Interviewer: A tyrosine lies among charged side chains on the strands of our target, MLP-like protein 34 from Beta vulgaris subsp. vulgaris. The target sequence is: MAQFHKLEKEVELKCCADKIFQMFLANQSNIPDVCSHNVQSNKVLQGGWTCVGSTRKWDCVIDGKAQCIIERIDAIDEENKIIYRSMVDADILKIHYKTFANKFQVIPKENECCVLKLTFEYEKINEDAPEPHQIMEFSLDTINKLACHLASAN

The starting minibinder, 67 residues long, is: SSDDMSDIMFLIAYANRLRQEGNETGDEAKKEEAKALFREIAARMEEAGFDPESNSSAKYVVEAIES

A model of the two together, with the target as the first chain:
Amino acid sequence: MAQFHKLEKEVELKCCADKIFQMFLANQSNIPDVCSHNVQSNKVLQGGWTCVGSTRKWDCVIDGKAQCIIERIDAIDEENKIIYRSMVDADILKIHYKTFANKFQVIPKENECCVLKLTFEYEKINEDAPEPHQIMEFSLDTINKLACHLASAN
Amino acid sequence: SSDDMSDIMFLIAYANRLRQEGNETGDEAKKEEAKALFREIAARMEEAGFDPESNSSAKYVVEAIES
């Protein structure tokens, strides 16, 4: 049987850890307003924005191509600022991946800075499926734009 | 501990995927496997001190046992 694959990146951010964490939890509905080029809209489909098990639909542009992604929050650890999510339906998944999940962790640092660690865990449809670098680049670009916004909104 | 919760969060994601696959394909064995895994996760969360009354992931796991 296929094994899970991992791709992991860290980014240093000049914004408060709590603020960037809440942007991906309680304040997700604000993301299209801040990063409208990357994300055109998002909507809760089932549950609520901060509920484990809830789903939302993201309309975004990845590598110059419009994508519609249905995402579920699988778990939340507020104490350690971790969110676990999975892409439950997306055209990009159907082409390359049977499953695609991510772990989003914010680690506080001094002087209102933080480190964000983003880990993808995925099963490829076959050995020819690429590593998800384009999805990672999109995610980090979006995170950096949000962090810049949050740093300026003191 | 954060290591315990990280292991538990991975198991929750896996159990959700298994349940989704079972529901999409009508595979009752996968549905039952997912429920068994949620029961194991619930036990691990209880041992780690995560209370469904105050922890939303623990609450979700307990509720997921009864689909």

Designer: All structures and binding effects here are computed, and confirming them would take experiments.

Interviewer: Would Met9→Tyr/Ser57→Met bind better or worse than the start?

Designer: Worse, by prediction. The mutations enlarge side chains on binder helices 1 and 3, but neither design docks reliably, so contacts cannot explain the loss.

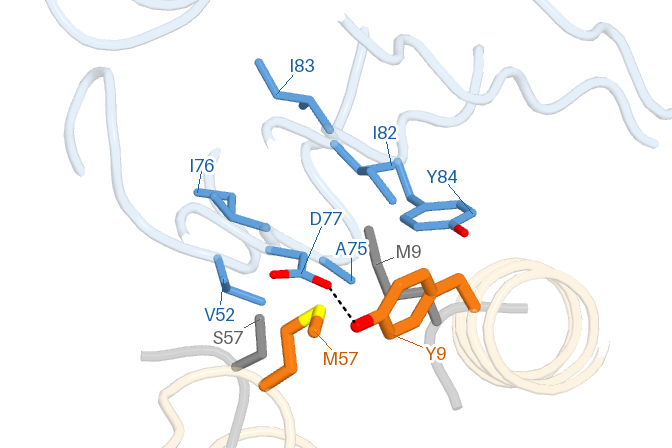
Met9→Tyr/Ser57→Met near target Ala75, Ile76 and Tyr84, with old side chains gray, new ones orange and target residues blue. The close-ups each come from a single predicted structure, whose polar contacts are dashed; a bond that most other predictions lack is treated as absent in the text.

Interviewer: Does Ser57→Glu/Tyr60→Glu bind less or more avidly?

Designer: Less avidly, in the model. Helix 3 gains negative charge and loses an aromatic ring, and its placement remains uncertain.

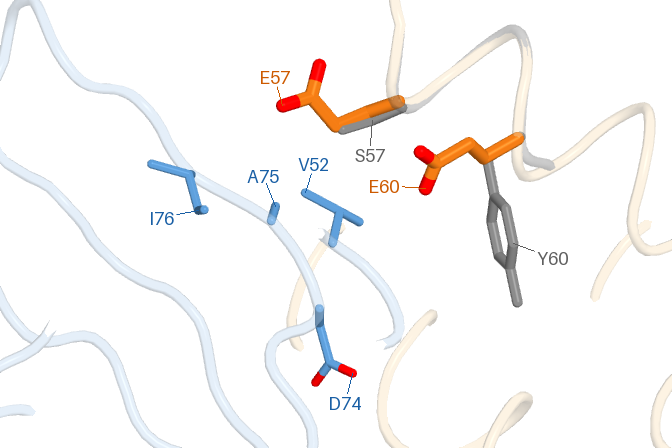
Ser57→Glu/Tyr60→Glu near target Val52 and Asp74, with the old binder laid onto the new pose.

Interviewer: What is the effect of Ile12→Lys/Tyr14→Met?

Designer: Negative, as predicted. Helix 1 trades a hydrophobic side chain for a charge and a ring for a flexible chain, with no dependable complex to interpret.

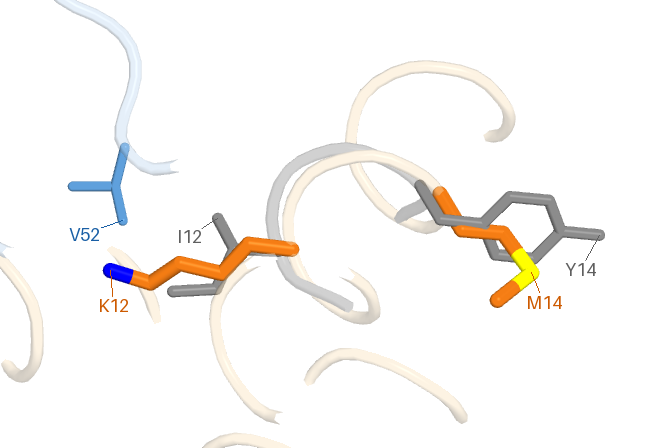
Ile12→Lys/Tyr14→Met with target Val52, the old binder overlaid on the new pose.

Interviewer: Does Gln20→Glu disrupt association?

Designer: No, predicted association is about the same. Turning this helix 1 amide into an acid leaves the binding position unresolved, and the mutation is dropped.

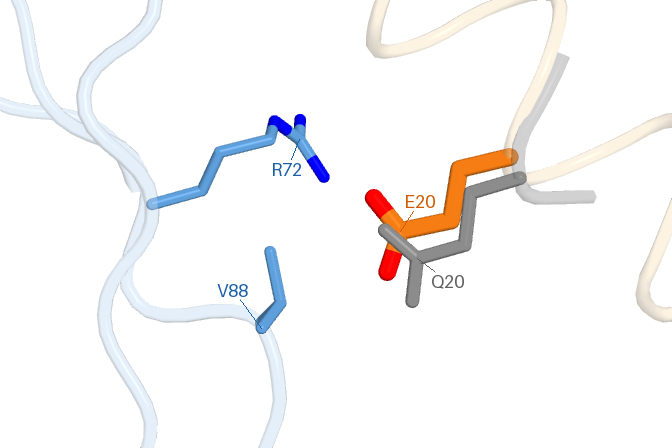
Gln20→Glu near target Arg72 and Val88.

Interviewer: Is it a worse binder after Phe10→Ser/Asn16→Asp?

Designer: Yes, it is expected to bind worse. Helix 1 loses a large nonpolar group and gains an acid, but the docking is too uncertain to suggest a cause.

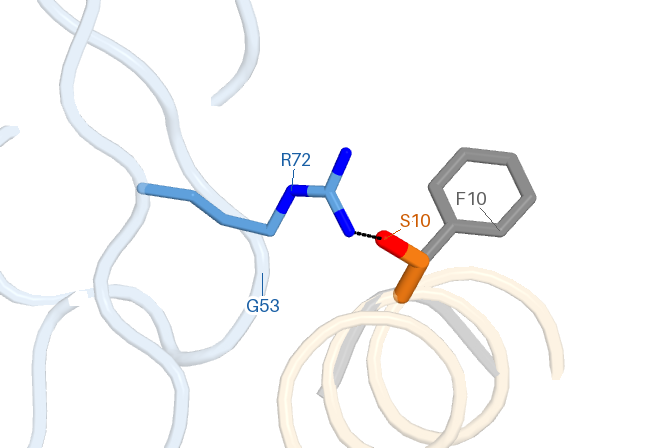
Phe10→Ser with target Gly53 and Arg72, the old binder overlaid on the new pose.

Interviewer: Gain, loss or no change from Met9→Lys/Ala13→Trp?

Designer: A predicted loss. Adding positive charge and a bulky ring to helix 1 yields no trustworthy contacts. The start remains the best design so far.

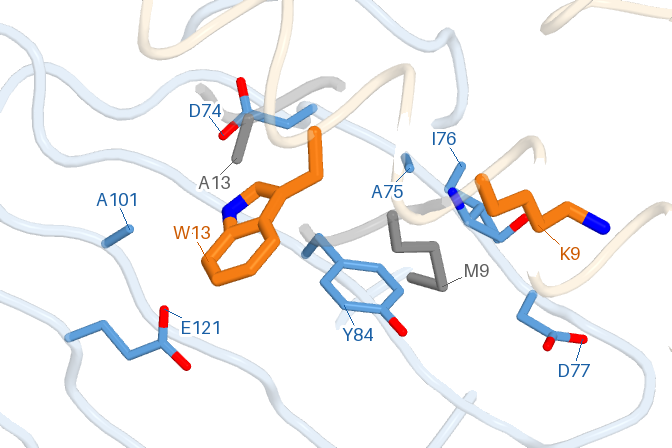
Met9→Lys/Ala13→Trp near target Asp74, Asp77, Tyr84 and Ala101.

Interviewer: Would Ser6→Asp bind better or worse?

Designer: Far better, by prediction, and it is kept. The previously unplaced binder now has a defined position. Its Asp6, on helix 1, hydrogen-bonds to target Tyr84 and lies against target Lys103, forming a salt bridge. A carboxylate suits both a hydroxyl and a positive amine, which probably anchors the helix.

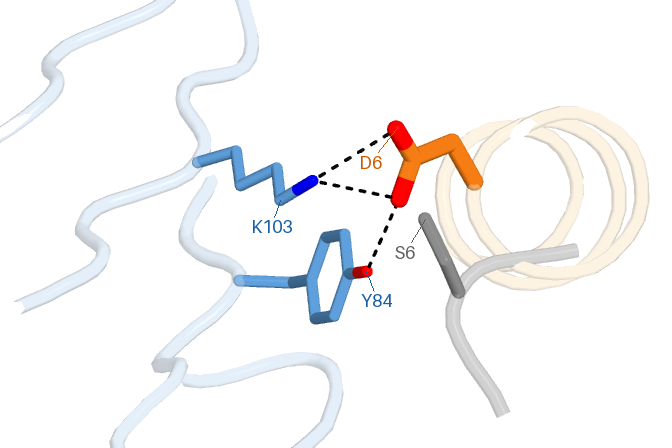
Ser6→Asp with target Tyr84 and Lys103.

Interviewer: Does adding Ala13→Val make it bind less or more avidly?

Designer: Much less avidly, in the model. On helix 1, alanine grazes target Asp74, Ser86 and Ala101, whereas valine presses against Asp74. Binder Phe10 shifts from target Ala101 and Asn102 to Tyr84, and binder Asp6 loses its packing against target Lys103. The extra bulk may unsettle the helix in this particular design.

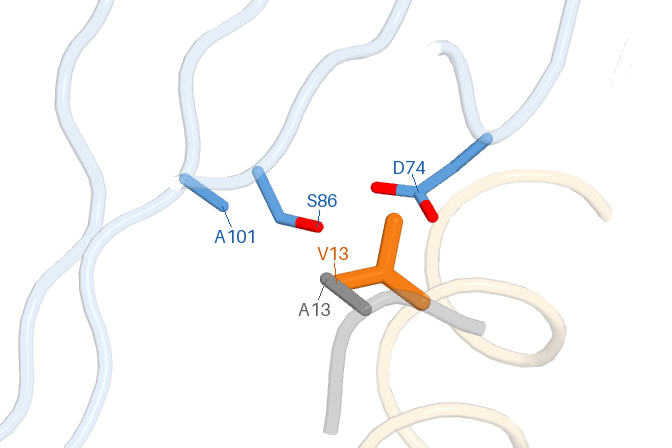
Ala13→Val near target Asp74, Ser86 and Ala101.

Interviewer: What is the effect of Arg17→His?

Designer: Negative, as computed. Arginine reaches from helix 1 to hydrogen-bond with the target backbone at Met87, Val88 and Lys98. Histidine keeps only the packing against target Thr99, and binder Gln20 also loses its backbone bond to target Val88. Arginine's reach seems valuable while those bonds are available.

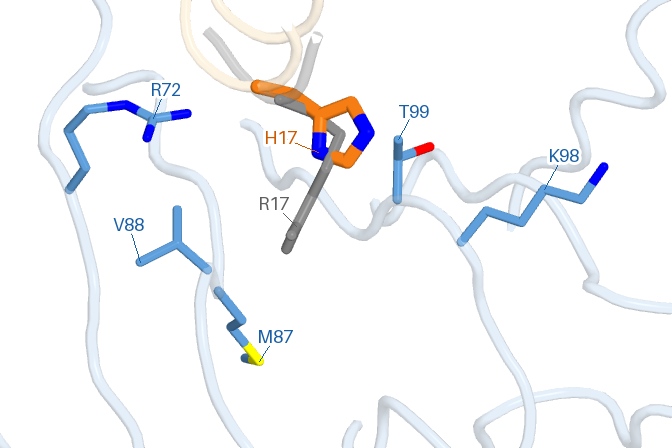
Arg17→His near target Met87, Val88, Lys98 and Thr99.

Interviewer: Does Ser57→Asn disrupt association?

Designer: Yes, severely, according to the prediction. Serine on helix 3 rests against target Ala75 and hydrogen-bonds to the backbone of target Ile76. With the larger asparagine, the binder has no reliable placement, so the cause is unclear. The best design so far still carries only Ser6→Asp.

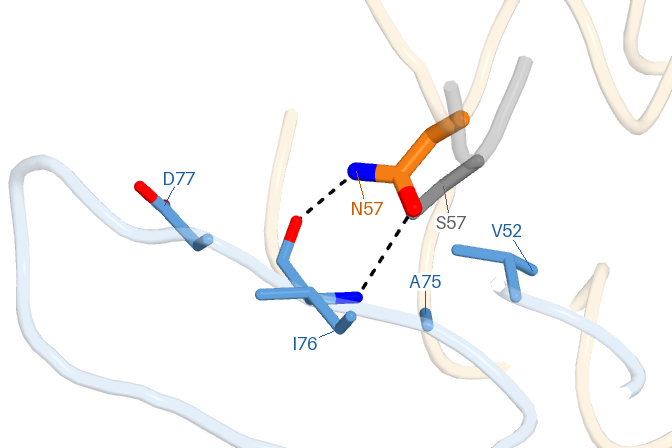
Ser57→Asn near target Ala75 and Ile76.

Interviewer: Is it a worse binder after Ser56→Gln?

Designer: No, it is predicted to bind better, and the mutation stays. Serine on helix 3 only brushes target Val52. Glutamine packs against target Cys51 and Val52 and hydrogen-bonds to the target backbone at Thr50 and Val52. Its length apparently brings an amide within reach of this loop.

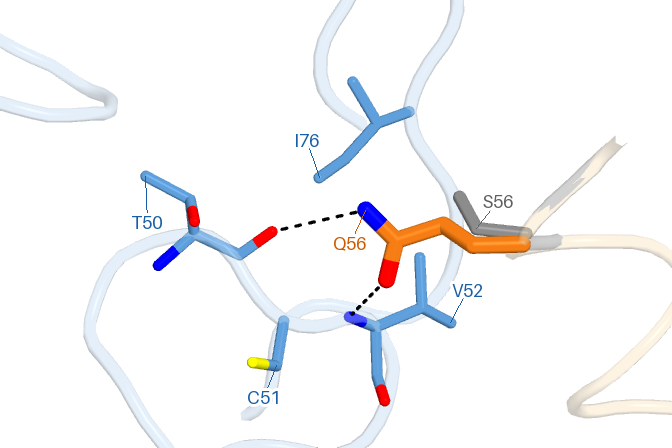
Ser56→Gln with target Thr50, Cys51 and Val52.

Interviewer: Gain, loss or no change from Ala13→Val/Ser57→Asn?

Designer: A computed gain, and both are kept, although each alone is strongly unfavorable in the earlier design. Valine again replaces light contacts with packing against target Asp74, while asparagine preserves serine's contacts with target Ala75 and Ile76. Binder Gln20 gains a hydrogen bond to target Arg72 and packing against target Val88. The mutations may accommodate each other or depend on binder Gln56; these designs cannot distinguish the two.

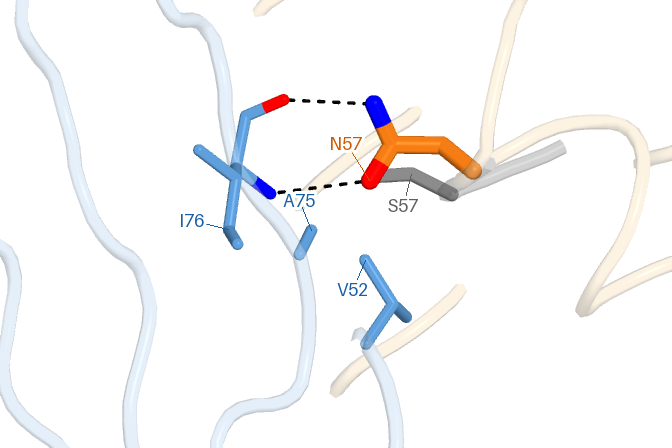
Ser57→Asn near target Val52, Ala75 and Ile76.

Interviewer: Would Asn57→Gln bind better or worse than the best design so far?

Designer: Worse, by prediction. Glutamine retains asparagine's contacts, adding packing against target Val52 and a backbone bond to target Asp74. However, binder Asn16 loses packing against target Arg72, and binder Gln20 its bond to target Val88. Extra length on helix 3 may compromise helix 1.

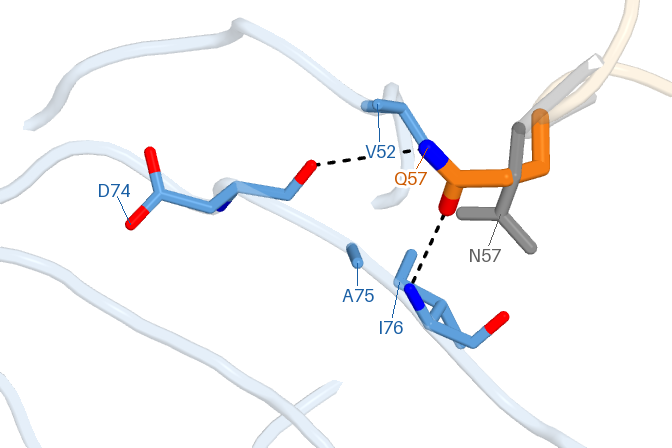
Asn57→Gln near target Val52, Asp74, Ala75 and Ile76.

Interviewer: Does Gln20→Asp/Ser54→Lys bind less or more avidly?

Designer: About equally, in the model, so neither is kept. Aspartate replaces glutamine's hydrogen bonds to target Arg72 and Val88 with a salt bridge to Arg72. Binder Arg19 also comes near that positive charge, perhaps offsetting the attraction. Binder loop position 54 makes no lasting contact either way.

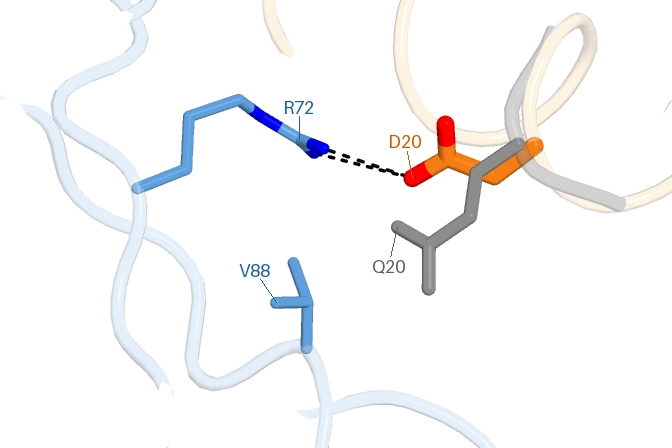
Gln20→Asp near target Arg72 and Val88.

Interviewer: What does Ser2→Glu/Phe50→Leu do for binding?

Designer: Positive, as predicted, and both carry forward. Where serine has no stable partner, glutamate hydrogen-bonds to target Gln105, extending the interface to the start of helix 1. Neither side chain at binder loop position 50 steadily touches the target. The new bond is a plausible reason, but neither mutation is tested alone.

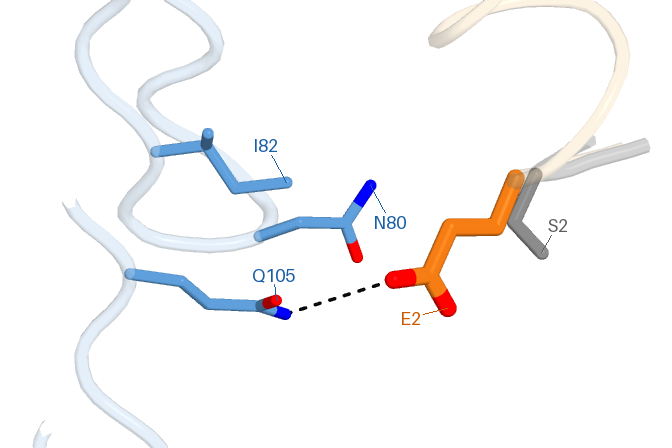
Ser2→Glu near target Asn80, Ile82 and Gln105.

Interviewer: Does Arg17→Gln/Gln56→His disrupt association?

Designer: No, modelled association is essentially unaffected, and the pair is dropped. Binder Arg17 by now only packs against target Thr99; glutamine keeps that and adds a hydrogen bond to target Ser86. Histidine retains packing against target Val52 but loses the loop's backbone bonds. Gain and loss may cancel.

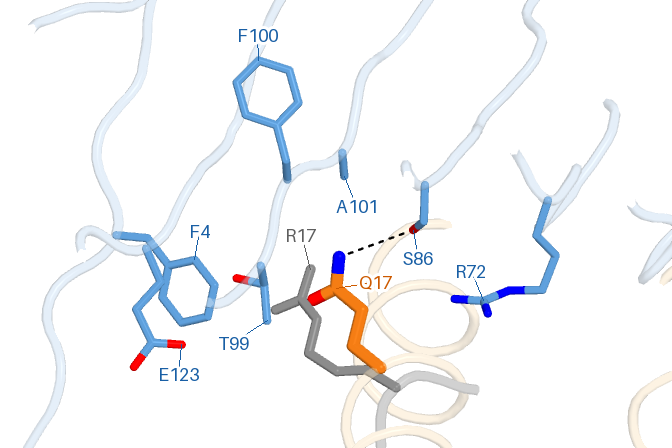
Arg17→Gln near target Ser86 and Thr99.

Interviewer: Is it a worse binder after Ile12→Tyr/Asn16→Tyr?

Designer: Yes, it is expected to bind far worse. Binder Tyr12 packs against target Asp74, which isoleucine only skims. Binder Tyr16 stays against target Arg72 but lacks asparagine's hydrogen bond to Asp74. Binder Val13 loses its packing there too, and binder Gln20 its hydrogen bonds. The rings probably crowd this polar patch.

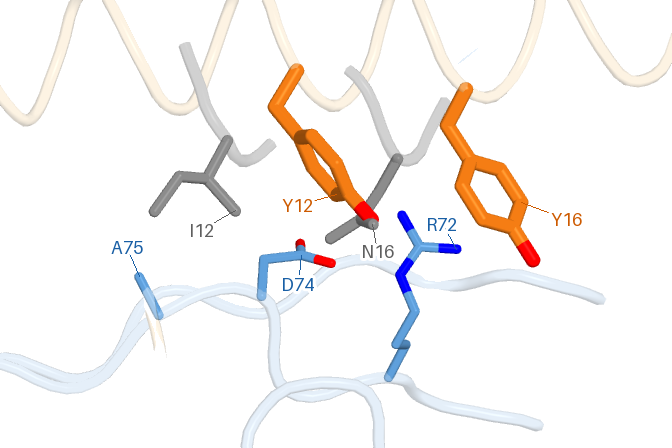
Ile12→Tyr/Asn16→Tyr near target Arg72, Asp74 and Ala75.

Interviewer: Gain, loss or no change from Phe10→Leu/Arg17→His?

Designer: A predicted gain, and both are kept. Phenylalanine touches target Tyr84, Lys103 and Glu121, leucine just Tyr84. Histidine keeps the packing against target Thr99 and adds a hydrogen bond to target Ser86. Binder Val13 now reaches target Tyr84, and binder Glu21 forms a salt bridge with target Lys98. Unlike before, arginine has no backbone bonds to lose, which may make histidine acceptable, though the smaller leucine could also improve the fit.

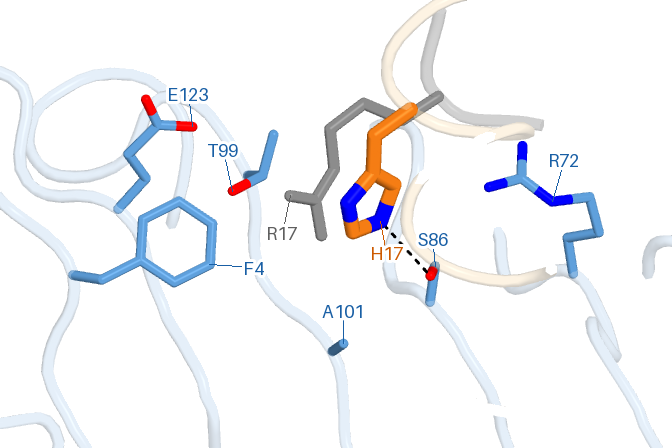
Arg17→His near target Arg72, Ser86 and Thr99.

Interviewer: Would Glu21→Tyr bind better or worse?

Designer: Neither; predicted binding is about the same, so glutamate stays. Tyrosine gives up the salt bridge from helix 1 to target Lys98 and finds no steady partner, suggesting that this bridge contributes little.

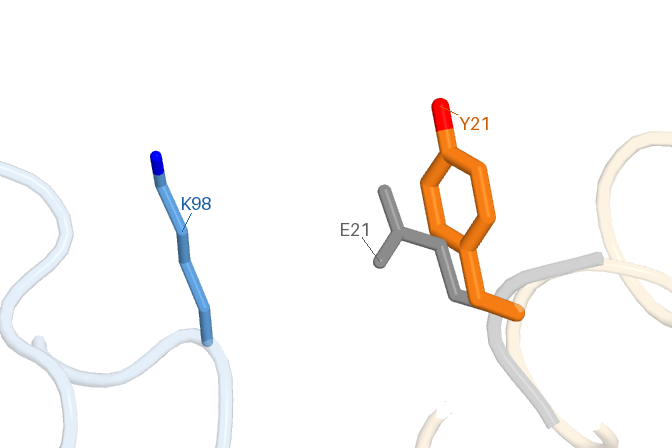
Glu21→Tyr near target Lys98.

Interviewer: Which design is best overall?

Designer: The one carrying Ser2→Glu/Ser6→Asp/Phe10→Leu/Ala13→Val/Arg17→His/Phe50→Leu/Ser56→Gln/Ser57→Asn. It has a confidently modelled interface and is predicted to bind far better than the start. Its sequence is: SEDDMDDIMLLIVYANHLRQEGNETGDEAKKEEAKALFREIAARMEEAGLDPESNQNAKYVVEAIES

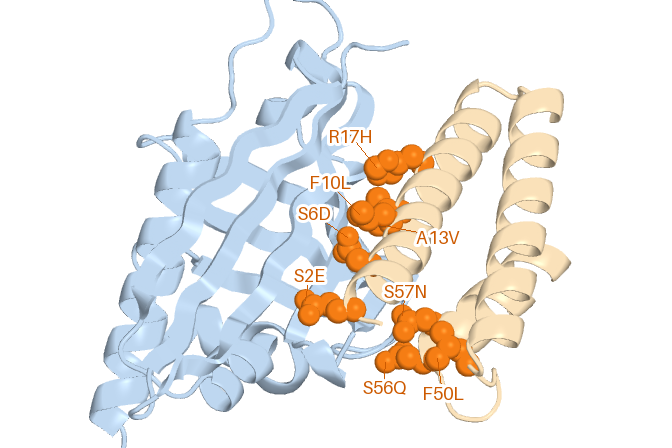
The whole final complex, with the target pale blue, the binder pale orange and side chains that differ from the start as orange spheres.

Interviewer: What does this target want from a binder?

Designer: The predictions most clearly favor aspartate at binder position 6, facing target Tyr84 and Lys103, and glutamine at 56, reaching the target loop's backbone. In the favored design, the binder's nonpolar Met9, Leu10 and Val13 cover target Tyr84, while its polar Asn16, His17 and Gln20 hydrogen-bond to target Asp74, Ser86 and Arg72, respectively. Binder Glu2 reaches target Gln105, binder Asn57 bonds to the backbone of target Ile76, and binder Tyr60 lies over target Val52 and Gly53.

The predictions discourage paired tyrosines at binder positions 12 and 16, and lengthening 57 to glutamine. Salt bridges from 20 or 21 show no clear advantage. Binder Val13, His17 and Asn57 are favored only in combination with other mutations, so avoid transferring them singly into another design.